Target: NFACT RNA-binding domain-containing protein, from viral metagenome: MPRIIQKYIDSLKVEIEYHVGQNAKDNIDILHTSRDNDIWFHIDGEASCHVIAKTNDIVTSNKKQLGHIVSQGAVLCKQFSKFKSAKDVPIVYTKVCNVTPTEKVGQVIATNTKIITI
Starting binder, a 64-residue minibinder and the first baseline: NVEVEDIEVKRIEDGVVLIIRFKDGNEAEVEIVGDRISVKAASRRHEDAARRVGRRVLRNMVPQ

A model of the two together, with the target as the first chain:
């Protein structure tokens, strides 16, 4: 079953719910239950947990608010990976509408991705 | 300028095809099968841009 983690984002004054997959099945399940403007996270080029920020209905007024949501999702993605103690880990992210699952469980086609390094 | 406007994803039997539409009205087609990327484009500049998109997508097709 995926982890469900609440994180308070001070700049937004709300808690943001993050879903973290614990295996390939979880990774596809959290994608299937997500909405188009949720944010998907993965470690760039590596097998890793997928993270979904449940932000579809969250309105951000500026880039700093979005940046805080993205930074927190990237931290969670790294924290629950084999790279938790590494430096300069590239985390790829995109809107869920840009993520297409394939026939291989946990494999996705992700387009329009951005990278944050933590 | 080869700025991407839109990417359509089409699954095929052994892989995926990306249909890339550029803001200048040109298109490219990127086929990804296994670890191979094949590109059809109107010019070398469009081909290079499309290949970069394809490599980015392939890099994140890692099974979990």
């Amino acid at each position: 079953m995926p982890r469900i983690i609440q994180k308070y984002i001070d700049s937004l004054k709300v808690e943001i719910e993050y879903h973290v997959g614990q295996n390939a099945k979880d990774n596809i399940d959290i994608l299937h239950t997500s909405r188009d403007n949720d944010i998907w996270f993965h470690i760039d080029g590596e097998a890793s947990c997928h993270v979904i920020a449940k932000t579809n209905d969250i309105v951000t007024s500026n880039k700093k608010q979005l940046g805080h949501i993205v930074s927190q999702g990237a931290v969670l993605c790294k924290q629950f990976s084999k790279f938790k103690s590494a430096k300069d880990v590239p985390i790829v992210y995109t809107k869920v509408c840009n993520v297409t699952p394939t026939e291989k469980v946990g494999q996705v086609i992700a387009t329009n991705t951005k990278i944050i390094t933590i | 300028n080869v700025e991407v406007e839109d990417i359509e994803v089409k699954r095929i039997e052994d892989g995926v095809v990306l249909i890339i539409r550029f803001k200048d009205g040109n298109e490219a087609e990127v086929e990804i099968v296994g670890d191979r990327i094949s590109v059809k484009a109107a010019s070398r500049r469009h081909e290079d841009a499309a290949r970069r998109v394809g490599r980015r997508v392939l890099r994140n097709m890692v099974p979990q």

Everything below, structures and outcomes alike, comes from computation; nothing here was measured in an assay.

### Candidate 1: Arg56→Trp, Gln64→Leu

Arg56, on the binder's helix 1, formed a salt bridge with the target's Asp44. Gln64, the last residue of the C-terminal loop, packed against target residues Ala24, Ala47, His50 and Gly106, and its side chain hydrogen-bonded to His42 and to the backbone of Ser48. Predicted binding was far weaker than the baseline's, so neither substitution was kept. The model gave no trustworthy placement, so there are no new contacts to read. Trp carries no positive charge and Leu cannot hydrogen-bond through its side chain, so lost polar contacts are a likely factor, though the two changes can't be separated.

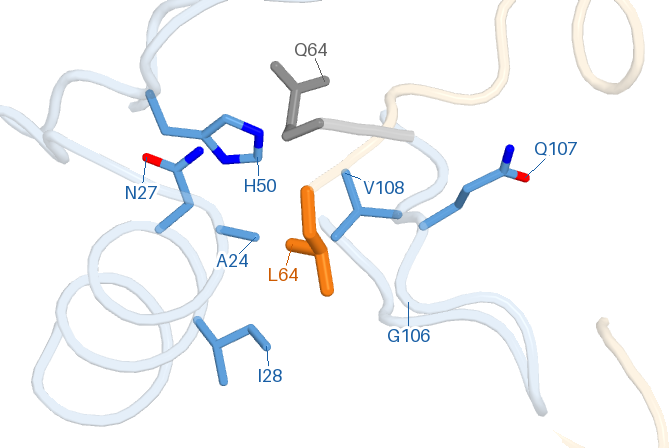
Gln64→Leu, with the old side chain in gray, the new one in orange and target residues including His50, Gly106 and Gln107 in blue. Only one of the repeated predictions is pictured each time, with dashes for its possible hydrogen bonds; the discussion ignores those that don't recur across predictions.

### Candidate 2: Arg56→Tyr, Gln64→Met

The same two binder positions changed, starting from the same contacts: Arg56 with Asp44, and Gln64 with its pocket of Ala24, Ala47, His50 and Gly106 plus hydrogen bonds to His42 and Ser48. This candidate scored far below the baseline, which stayed in place. Once more the pose was too uncertain to give contacts. Tyr is aromatic but uncharged, and Met is a poor stand-in for an amide, so the inference is the same as before, with the blame still shared.

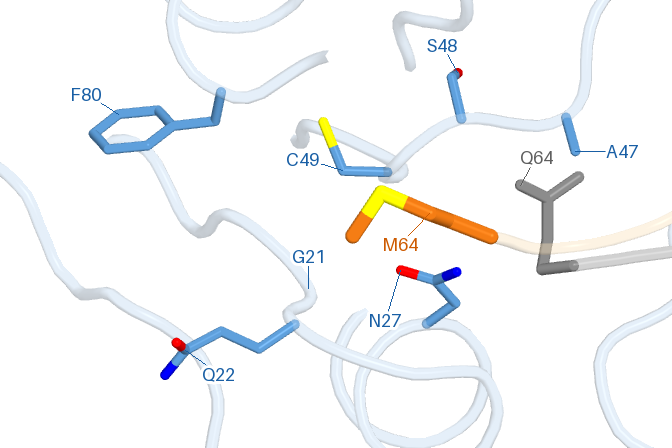
Gln64→Met, drawn with target residues including Asn27, Ala47, Ser48 and Cys49.

### Candidate 3: Arg11→Glu, Arg59→His, Met61→Ser, Gln64→Tyr

On strand 1, Arg11's side chain hydrogen-bonded to the backbone of the target's Pro101. Arg59, on helix 1, packed on Asp44 and Gly45 and formed a salt bridge with Asp44. Met61, in the C-terminal loop, packed on Gln107 and Ile109 while its backbone hydrogen-bonded to Gln107. Gln64 had the contacts already described.

Predicted binding came out far weaker, and the baseline stood. Here the contacts could be read. Glu11 hydrogen-bonded to Thr102 and packed on Lys104; His59 kept a hydrogen bond to Asp44; Ser61 kept the backbone bond to Gln107 but now packed on Val105. Tyr64 touched Gln22, Asn23, Ala24, Asn27, Ser48 and Cys49, yet made none of Gln64's hydrogen bonds. Asn60 also lost its bond to Asp44. Bulk at position 64 probably did not make up for the lost polar contacts, but four changes came together.

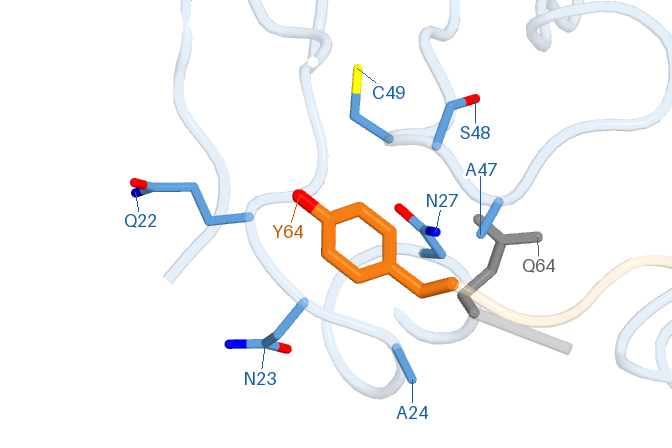
Gln64→Tyr, with target residues including Gln22, Asn23, Asn27 and Cys49.

### Candidate 4: Asp6→Asn, Ile7→Val, Arg11→Leu, Ser38→Thr

Three of these sit on strand 1 and one, Ser38, on strand 4. Asp6 and Ser38 had no steady contact with the target. Ile7 packed on Thr111, and Arg11 hydrogen-bonded to the backbone of Pro101. Predicted binding was stronger, and all four substitutions were carried forward as the new baseline.

Val7 still packed on Thr111, while Leu11 packed on Thr102. Positions 6 and 38 remained without steady contacts. Elsewhere, Arg56 gained a hydrogen bond to Thr113 and packing on Ile115, and Asn60 gained a bond to His42; Gln64 lost its bond to His42. Leu11 may suit its neighbors by packing without a charge to satisfy, but nothing here isolates it.

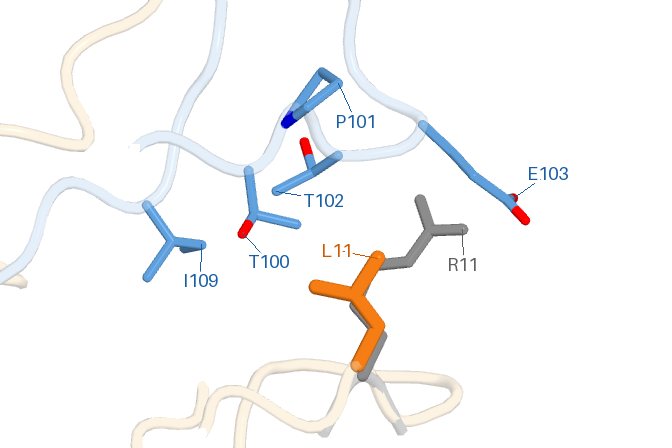
Arg11→Leu, with target residues Thr100, Pro101, Thr102, Glu103 and Ile109.

### Candidate 5: Val9→Ile, Val53→Ile, Asn60→Arg, Pro63→Arg

Val9, on strand 1, packed on Thr100 and Ile109 of the target. Val53, on helix 1, had no steady target contact. Asn60, at the end of that helix, hydrogen-bonded to His42, Asp44 and the backbone of Gly45, and Pro63 in the C-terminal loop packed on Gln107. The result scored far below the baseline, and none of it was kept. No reliable interface was predicted. Arg is much larger than Asn, so it may not have fitted where Asn60 made its compact set of hydrogen bonds; the other three changes could also have contributed.

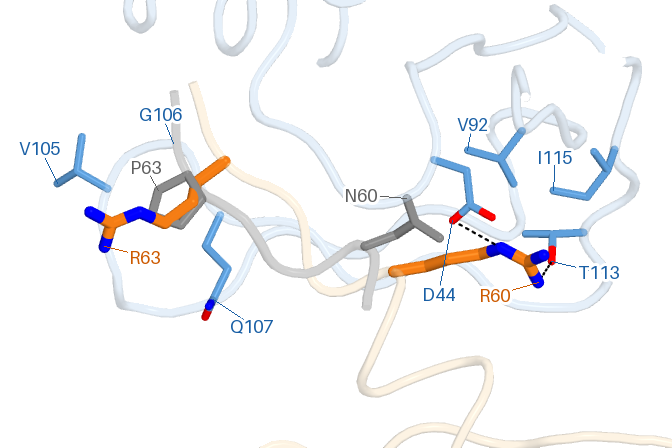
Asn60→Arg and Pro63→Arg, with target residues including Asp44, Val92, Gln107 and Thr113.

### Candidate 6: Leu11→Arg, Pro63→Ala

This put the starting residue back at position 11, where Leu had been packing on Thr102, and trimmed Pro63, which packed on Gln107. Predicted binding was weaker than the baseline's, though not drastically so, and Leu11 and Pro63 stayed. Arg11 recovered its hydrogen bond to the backbone of Pro101 and added a salt bridge with Glu103. Ala63 still packed on Gln107, but Val9 lost its packing on Thr100. The extra polar contacts evidently did not pay off in the score, and the contacts don't fully explain why.

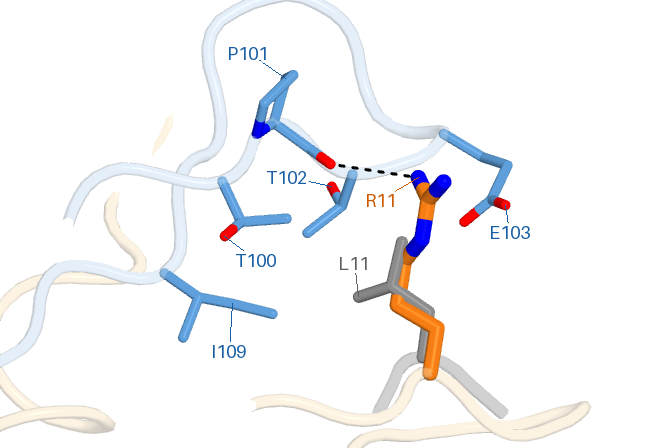
Leu11→Arg, with target residues Thr100, Pro101, Thr102, Glu103 and Ile109.

### Candidate 7: Val9→Tyr, Arg56→Asn, Arg59→Tyr, Asn60→Val

Val9 packed on Thr100 and Ile109. Arg56's side chain hydrogen-bonded to Thr113, both side chain and backbone, and packed on Ile115. Arg59 held its salt bridge with Asp44 and packed there and on Gly45, while Asn60 hydrogen-bonded to His42, Asp44 and the Gly45 backbone. Predicted binding fell far below the baseline, which was retained. The model could not place this version dependably. Three polar helix residues were altered at once, and Val in particular cannot replace Asn60's side-chain hydrogen bonds, a plausible part of the loss.

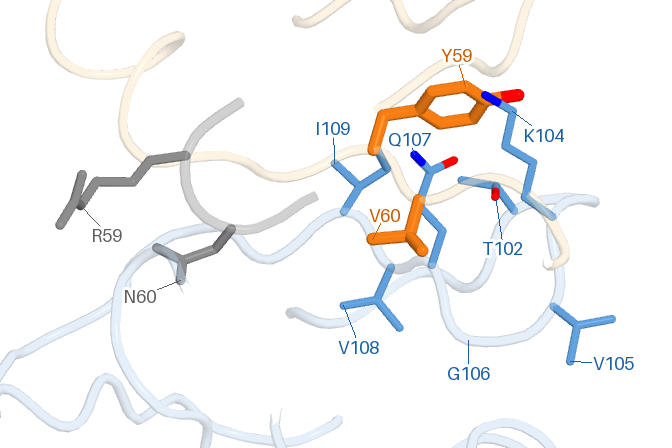
Asn60→Val and Arg59→Tyr, with the variant laid onto the earlier design's pose and target residues including Thr102, Gln107 and Ile109.

### Candidate 8: Leu11→Val, Arg56→Tyr, Val57→Trp, Arg59→Lys

Leu11 packed on Thr102. Arg56 and Arg59 had the contacts just given, with Thr113 and Ile115 and with Asp44 and Gly45. Val57, between them on helix 1, made only light contact with Ile109, Ala110 and Thr111. This one scored far below the baseline and was dropped. There was no dependable pose to inspect. Trp is far bulkier than Val, so crowding at position 57 is a reasonable guess, but it is only one of four changes.

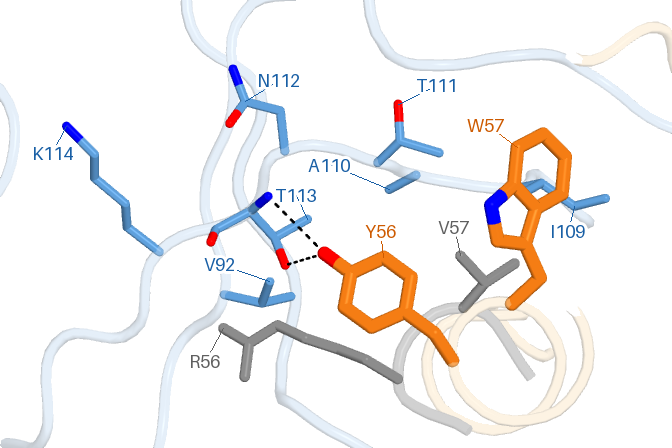
Arg56→Tyr and Val57→Trp, with target residues including Ile109, Ala110, Thr111 and Thr113.

### Candidate 9: Val9→Arg, Val57→Tyr, Arg59→Leu, Pro63→Phe

The old contacts were Val9 on Thr100 and Ile109, Val57 lightly on Ile109, Ala110 and Thr111, Arg59 on Asp44 and Gly45, and Pro63 on Gln107. Far weaker binding was predicted, leaving the baseline unchanged. The new residues' contacts could not be assigned with any confidence. Leu removes the positive charge that faced Asp44, and the other three side chains all grew, so lost charge pairing and crowding are both candidates for the cause.

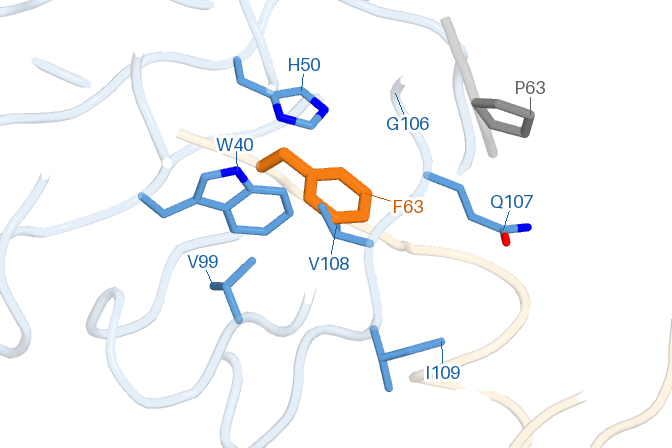
Pro63→Phe, with the variant laid onto the earlier design's pose and target residues including Trp40, His50, Gln107 and Ile109.

### Candidate 10: Val9→Ala, Lys23→Glu

Val9 packed on Thr100 and Ile109 from strand 1. Lys23, in a loop, had no steady contact with the target. The pair scored above the baseline, and both substitutions were carried forward.

Ala9 made only light contact with Thr100, Ile109 and Thr111, and Glu23 had no steady contact. The gains came next door: Asn6 hydrogen-bonded to Asn112, and Val7's backbone hydrogen-bonded to Thr111 and Asn112. A smaller residue at position 9 may have let strand 1 settle better against the target, though the Glu23 change was never tested apart from it.

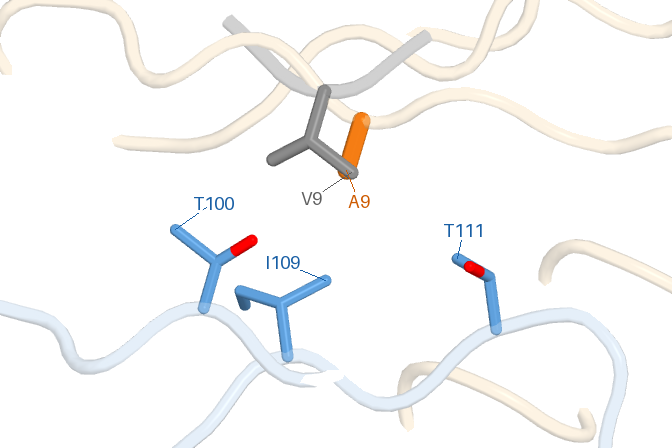
Val9→Ala, with target residues Thr100, Ile109 and Thr111.

### Candidate 11: Val7→Ser, Arg59→Tyr, Asn60→Thr, Val62→Glu

In the new baseline, Val7 packed on Thr111 and used its backbone to bond Thr111 and Asn112. Arg59 paired with Asp44, and Asn60 bonded Asp44 and the Gly45 backbone while packing on Val92. Val62, in the C-terminal loop, packed on Glu46 and Ala47. Predicted binding was far weaker, and the baseline held. No pose was firm enough to interpret. One likely problem is Glu62, which would bring a negative charge close to the target's own Glu46, but the other three changes may matter as much.

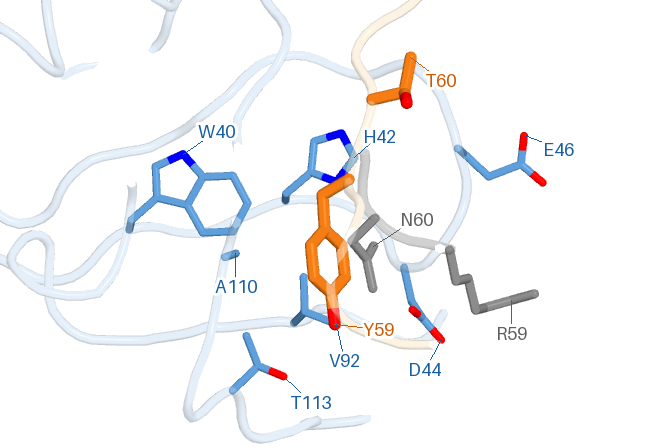
Arg59→Tyr and Asn60→Thr, with the variant laid onto the earlier design's pose and target residues including His42, Asp44, Glu46 and Val92.

### Candidate 12: Val7→Lys, Val16→Tyr, Arg59→Tyr, Gln64→Thr

Val7 had its Thr111 and Asn112 contacts, Val16 on strand 2 packed on Ile109, and Arg59 paired with Asp44. Gln64 now packed on Ala24, Ala47, Ser48 and Gly106, with its side chain bonded to the Ser48 backbone. The outcome was far below the baseline, and nothing was adopted. The interface could not be resolved. Thr is polar but shorter than Gln, so it may not have reached the same partners; the other changes leave that unproven.

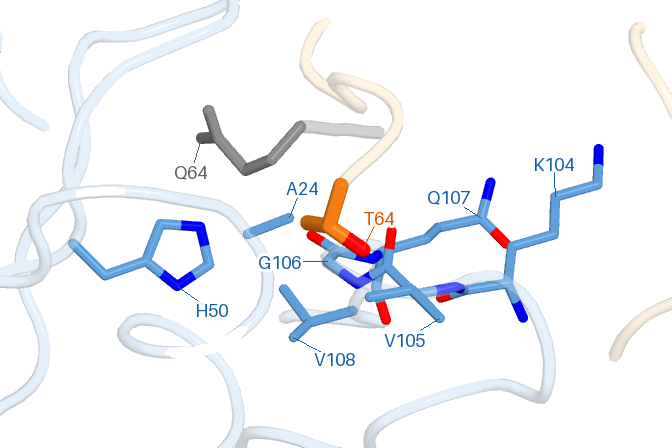
Gln64→Thr, with the variant laid onto the earlier design's pose and target residues including Ala24, His50, Gly106 and Gln107.

### Candidate 13: Leu18→Asn, Arg56→Lys, Val57→Asp, Gln64→Ile

Leu18, on strand 2, lightly touched Ile109 and Thr111, and Val57 lightly touched Ile109, Ala110 and Thr111. Arg56 bonded Thr113 and packed on Ile115, and Gln64 kept its place around Ala24, Ala47, Ser48 and Gly106. Predicted binding was far weaker than the baseline's, so the baseline remained. Contacts were again unreadable. Asn and Asp put polar or charged groups beside the nonpolar Ile109, and Ile64 lost the amide, so several mismatches may have added up.

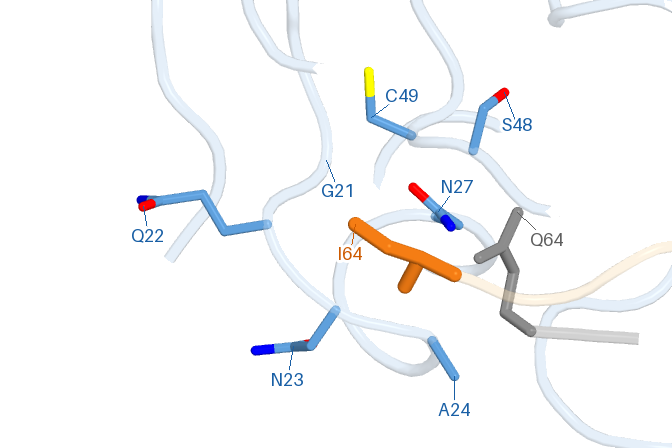
Gln64→Ile, with target residues including Gln22, Ala24, Asn27 and Ser48.

### Candidate 14: Ala9→Tyr, Arg56→Tyr

Ala9 lightly touched Thr100, Ile109 and Thr111, while Arg56 bonded Thr113 and packed on Ile115. With two Tyr residues in their place, the candidate scored far below the baseline and was set aside. The model offered no settled arrangement. Tyr is much larger than Ala, so crowding on strand 1 is a fair suspicion, alongside the loss of Arg56.

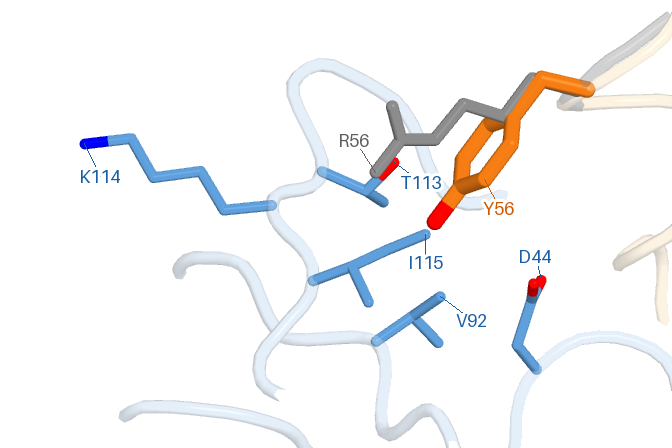
Arg56→Tyr, with the variant laid onto the earlier design's pose and target residues including Asp44, Thr113 and Ile115.

### Candidate 15: Arg56→Asn, Arg59→Tyr

Only the two helix 1 arginines changed here: Arg56 with Thr113 and Ile115, Arg59 with Asp44 and Gly45. Predicted binding was weaker, and the baseline kept both arginines. This time the pose was clear. Asn56 still hydrogen-bonded to Thr113 but lost the bond to its backbone and the packing on Ile115. Tyr59 still packed on Asp44 and Gly45, without the salt bridge. Asn60 no longer packed on Val92, nor Gln64 on Ser48. The shorter Asn and uncharged Tyr each kept only part of what Arg had offered.

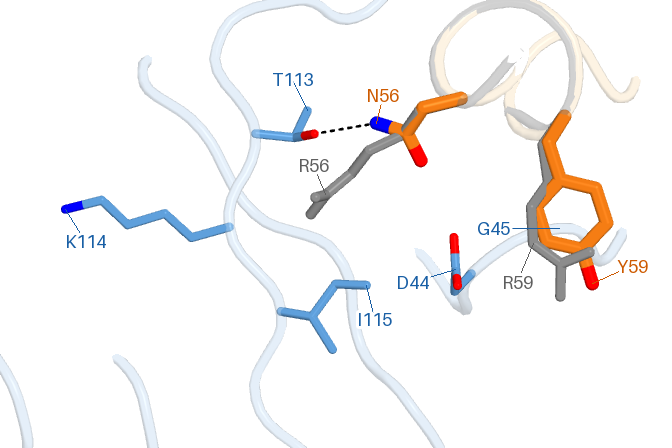
Arg56→Asn and Arg59→Tyr, with target residues Asp44, Gly45, Thr113, Lys114 and Ile115.

### Candidate 16: Arg56→Asp, Arg59→His

The same two arginines, with the same contacts, were replaced by a different pair. This candidate also scored below the baseline and was not kept. Asp56 had no steady contact with the target, and His59 packed on Asp44 and Gly45 without a salt bridge. The packing of Asn60 on Val92 and of Gln64 on Ser48 disappeared too. Asp reverses the charge at a position not far from the target's Asp44, which probably did not help.

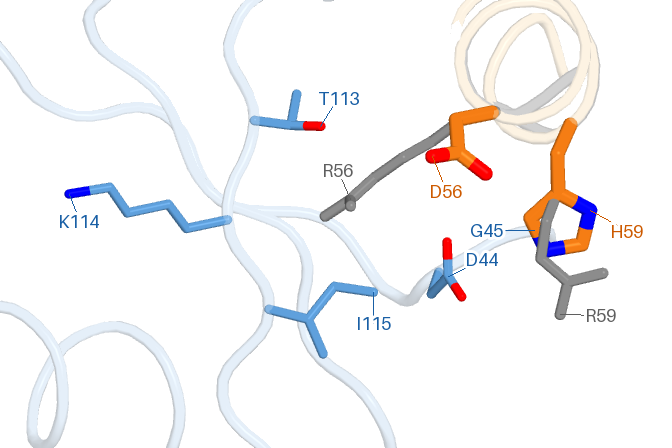
Arg59→His and Arg56→Asp, with target residues Asp44, Gly45, Thr113, Lys114 and Ile115.

### Candidate 17: Asn6→Leu, Val16→Ala

Asn6 hydrogen-bonded to Asn112 from strand 1, and Val16 packed on Ile109 from strand 2. Predicted binding was far weaker, and the baseline stayed. Leu6 only grazed Thr100 and Thr111, and Ala16 only grazed Ile109. Val7 lost its packing on Thr111 and both backbone bonds. There were gains, including Leu18 packing on Ile109 and an Arg56 salt bridge with Asp44, but they did not compensate. Leu cannot make Asn6's side-chain hydrogen bond, and Ala offers less surface than Val; which mattered more is unknown.

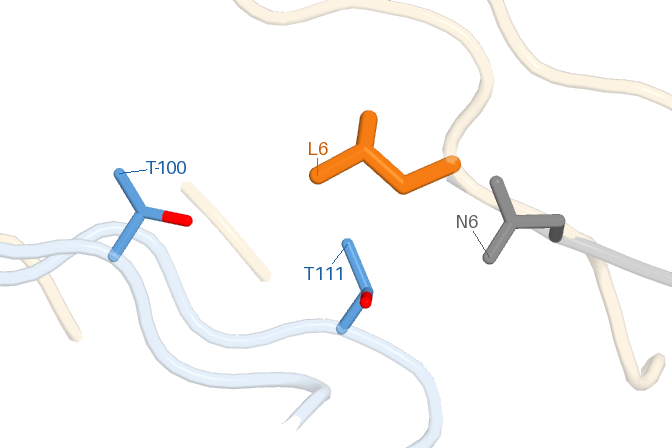
Asn6→Leu, with the old binder laid onto the new pose and target residues Thr100 and Thr111.

### Candidate 18: Val7→Ile, Arg56→Met

Val7 packed on Thr111 and bonded Thr111 and Asn112 through its backbone; Arg56 bonded Thr113 and packed on Ile115. The swap scored far below the baseline, which was left as it was. No confident set of contacts emerged. Ile had occupied position 7 in the starting binder, so the loss of Arg56's charge and hydrogen bonds is the likelier cause, but the pair was not split.

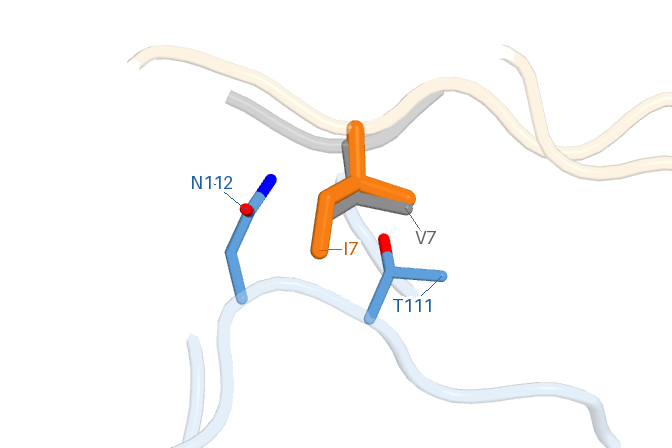
Val7→Ile, with target residues Thr111 and Asn112.

### The final design

The overall best was the baseline set by candidate 10. It differs from the start by Asp6→Asn, Ile7→Val, Val9→Ala, Arg11→Leu, Lys23→Glu and Ser38→Thr, and its predicted binding is far stronger than the starting binder's.

Final sequence: NVEVENVEAKLIEDGVVLIIRFEDGNEAEVEIVGDRITVKAASRRHEDAARRVGRRVLRNMVPQ

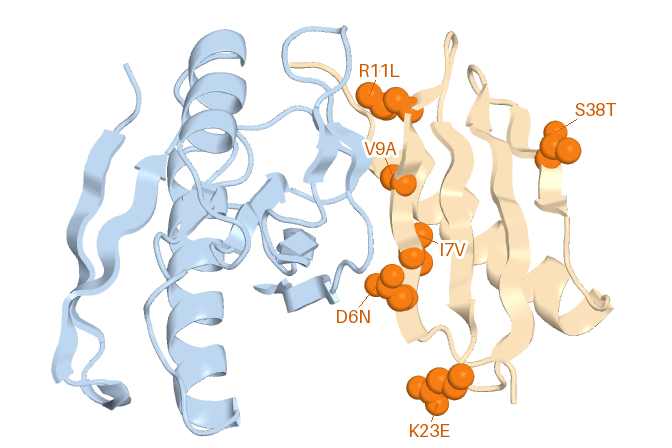
The whole final complex, with the target in pale blue, the binder in pale orange and the side chains that differ from the start as orange spheres.

### What this target wants from a binder

The predictions favor a polar, positively charged helix 1. Arg56 serves Thr113 and Ile115, and Arg59 serves Asp44 and Gly45. Every replacement tried at either position came in a losing candidate, Lys included, so positive charge alone may not be enough. Asn60 looks best left as a compact hydrogen-bonding residue for Asp44 and Gly45; Arg, Val and Thr all appeared in far weaker candidates.

In the C-terminal loop, Gln64 is the residue to protect. Leu, Met, Tyr, Thr and Ile all came with far weaker predictions, though never alone. Met61, Val62 and Pro63 pack nearby, and no change to them helped.

Strand 1 seems to want Asn at 6 for Asn112, Val at 7 against Thr111, something small at 9, and Leu at 11, which in the final model packs on Thr100. Larger residues at 9 (Ile, Tyr, Arg) all sat in far weaker candidates. On strand 2, Val16 suits Ile109 better than Tyr or Ala appeared to, with the same caution about paired changes.

What to avoid, then, is bulk at positions 9 and 57, negative charge near Asp44 and Glu46, and trading the arginines, Asn60 or Gln64 for greasy or aromatic side chains. Since no substitution was tested entirely alone, these are leanings to test, not rules.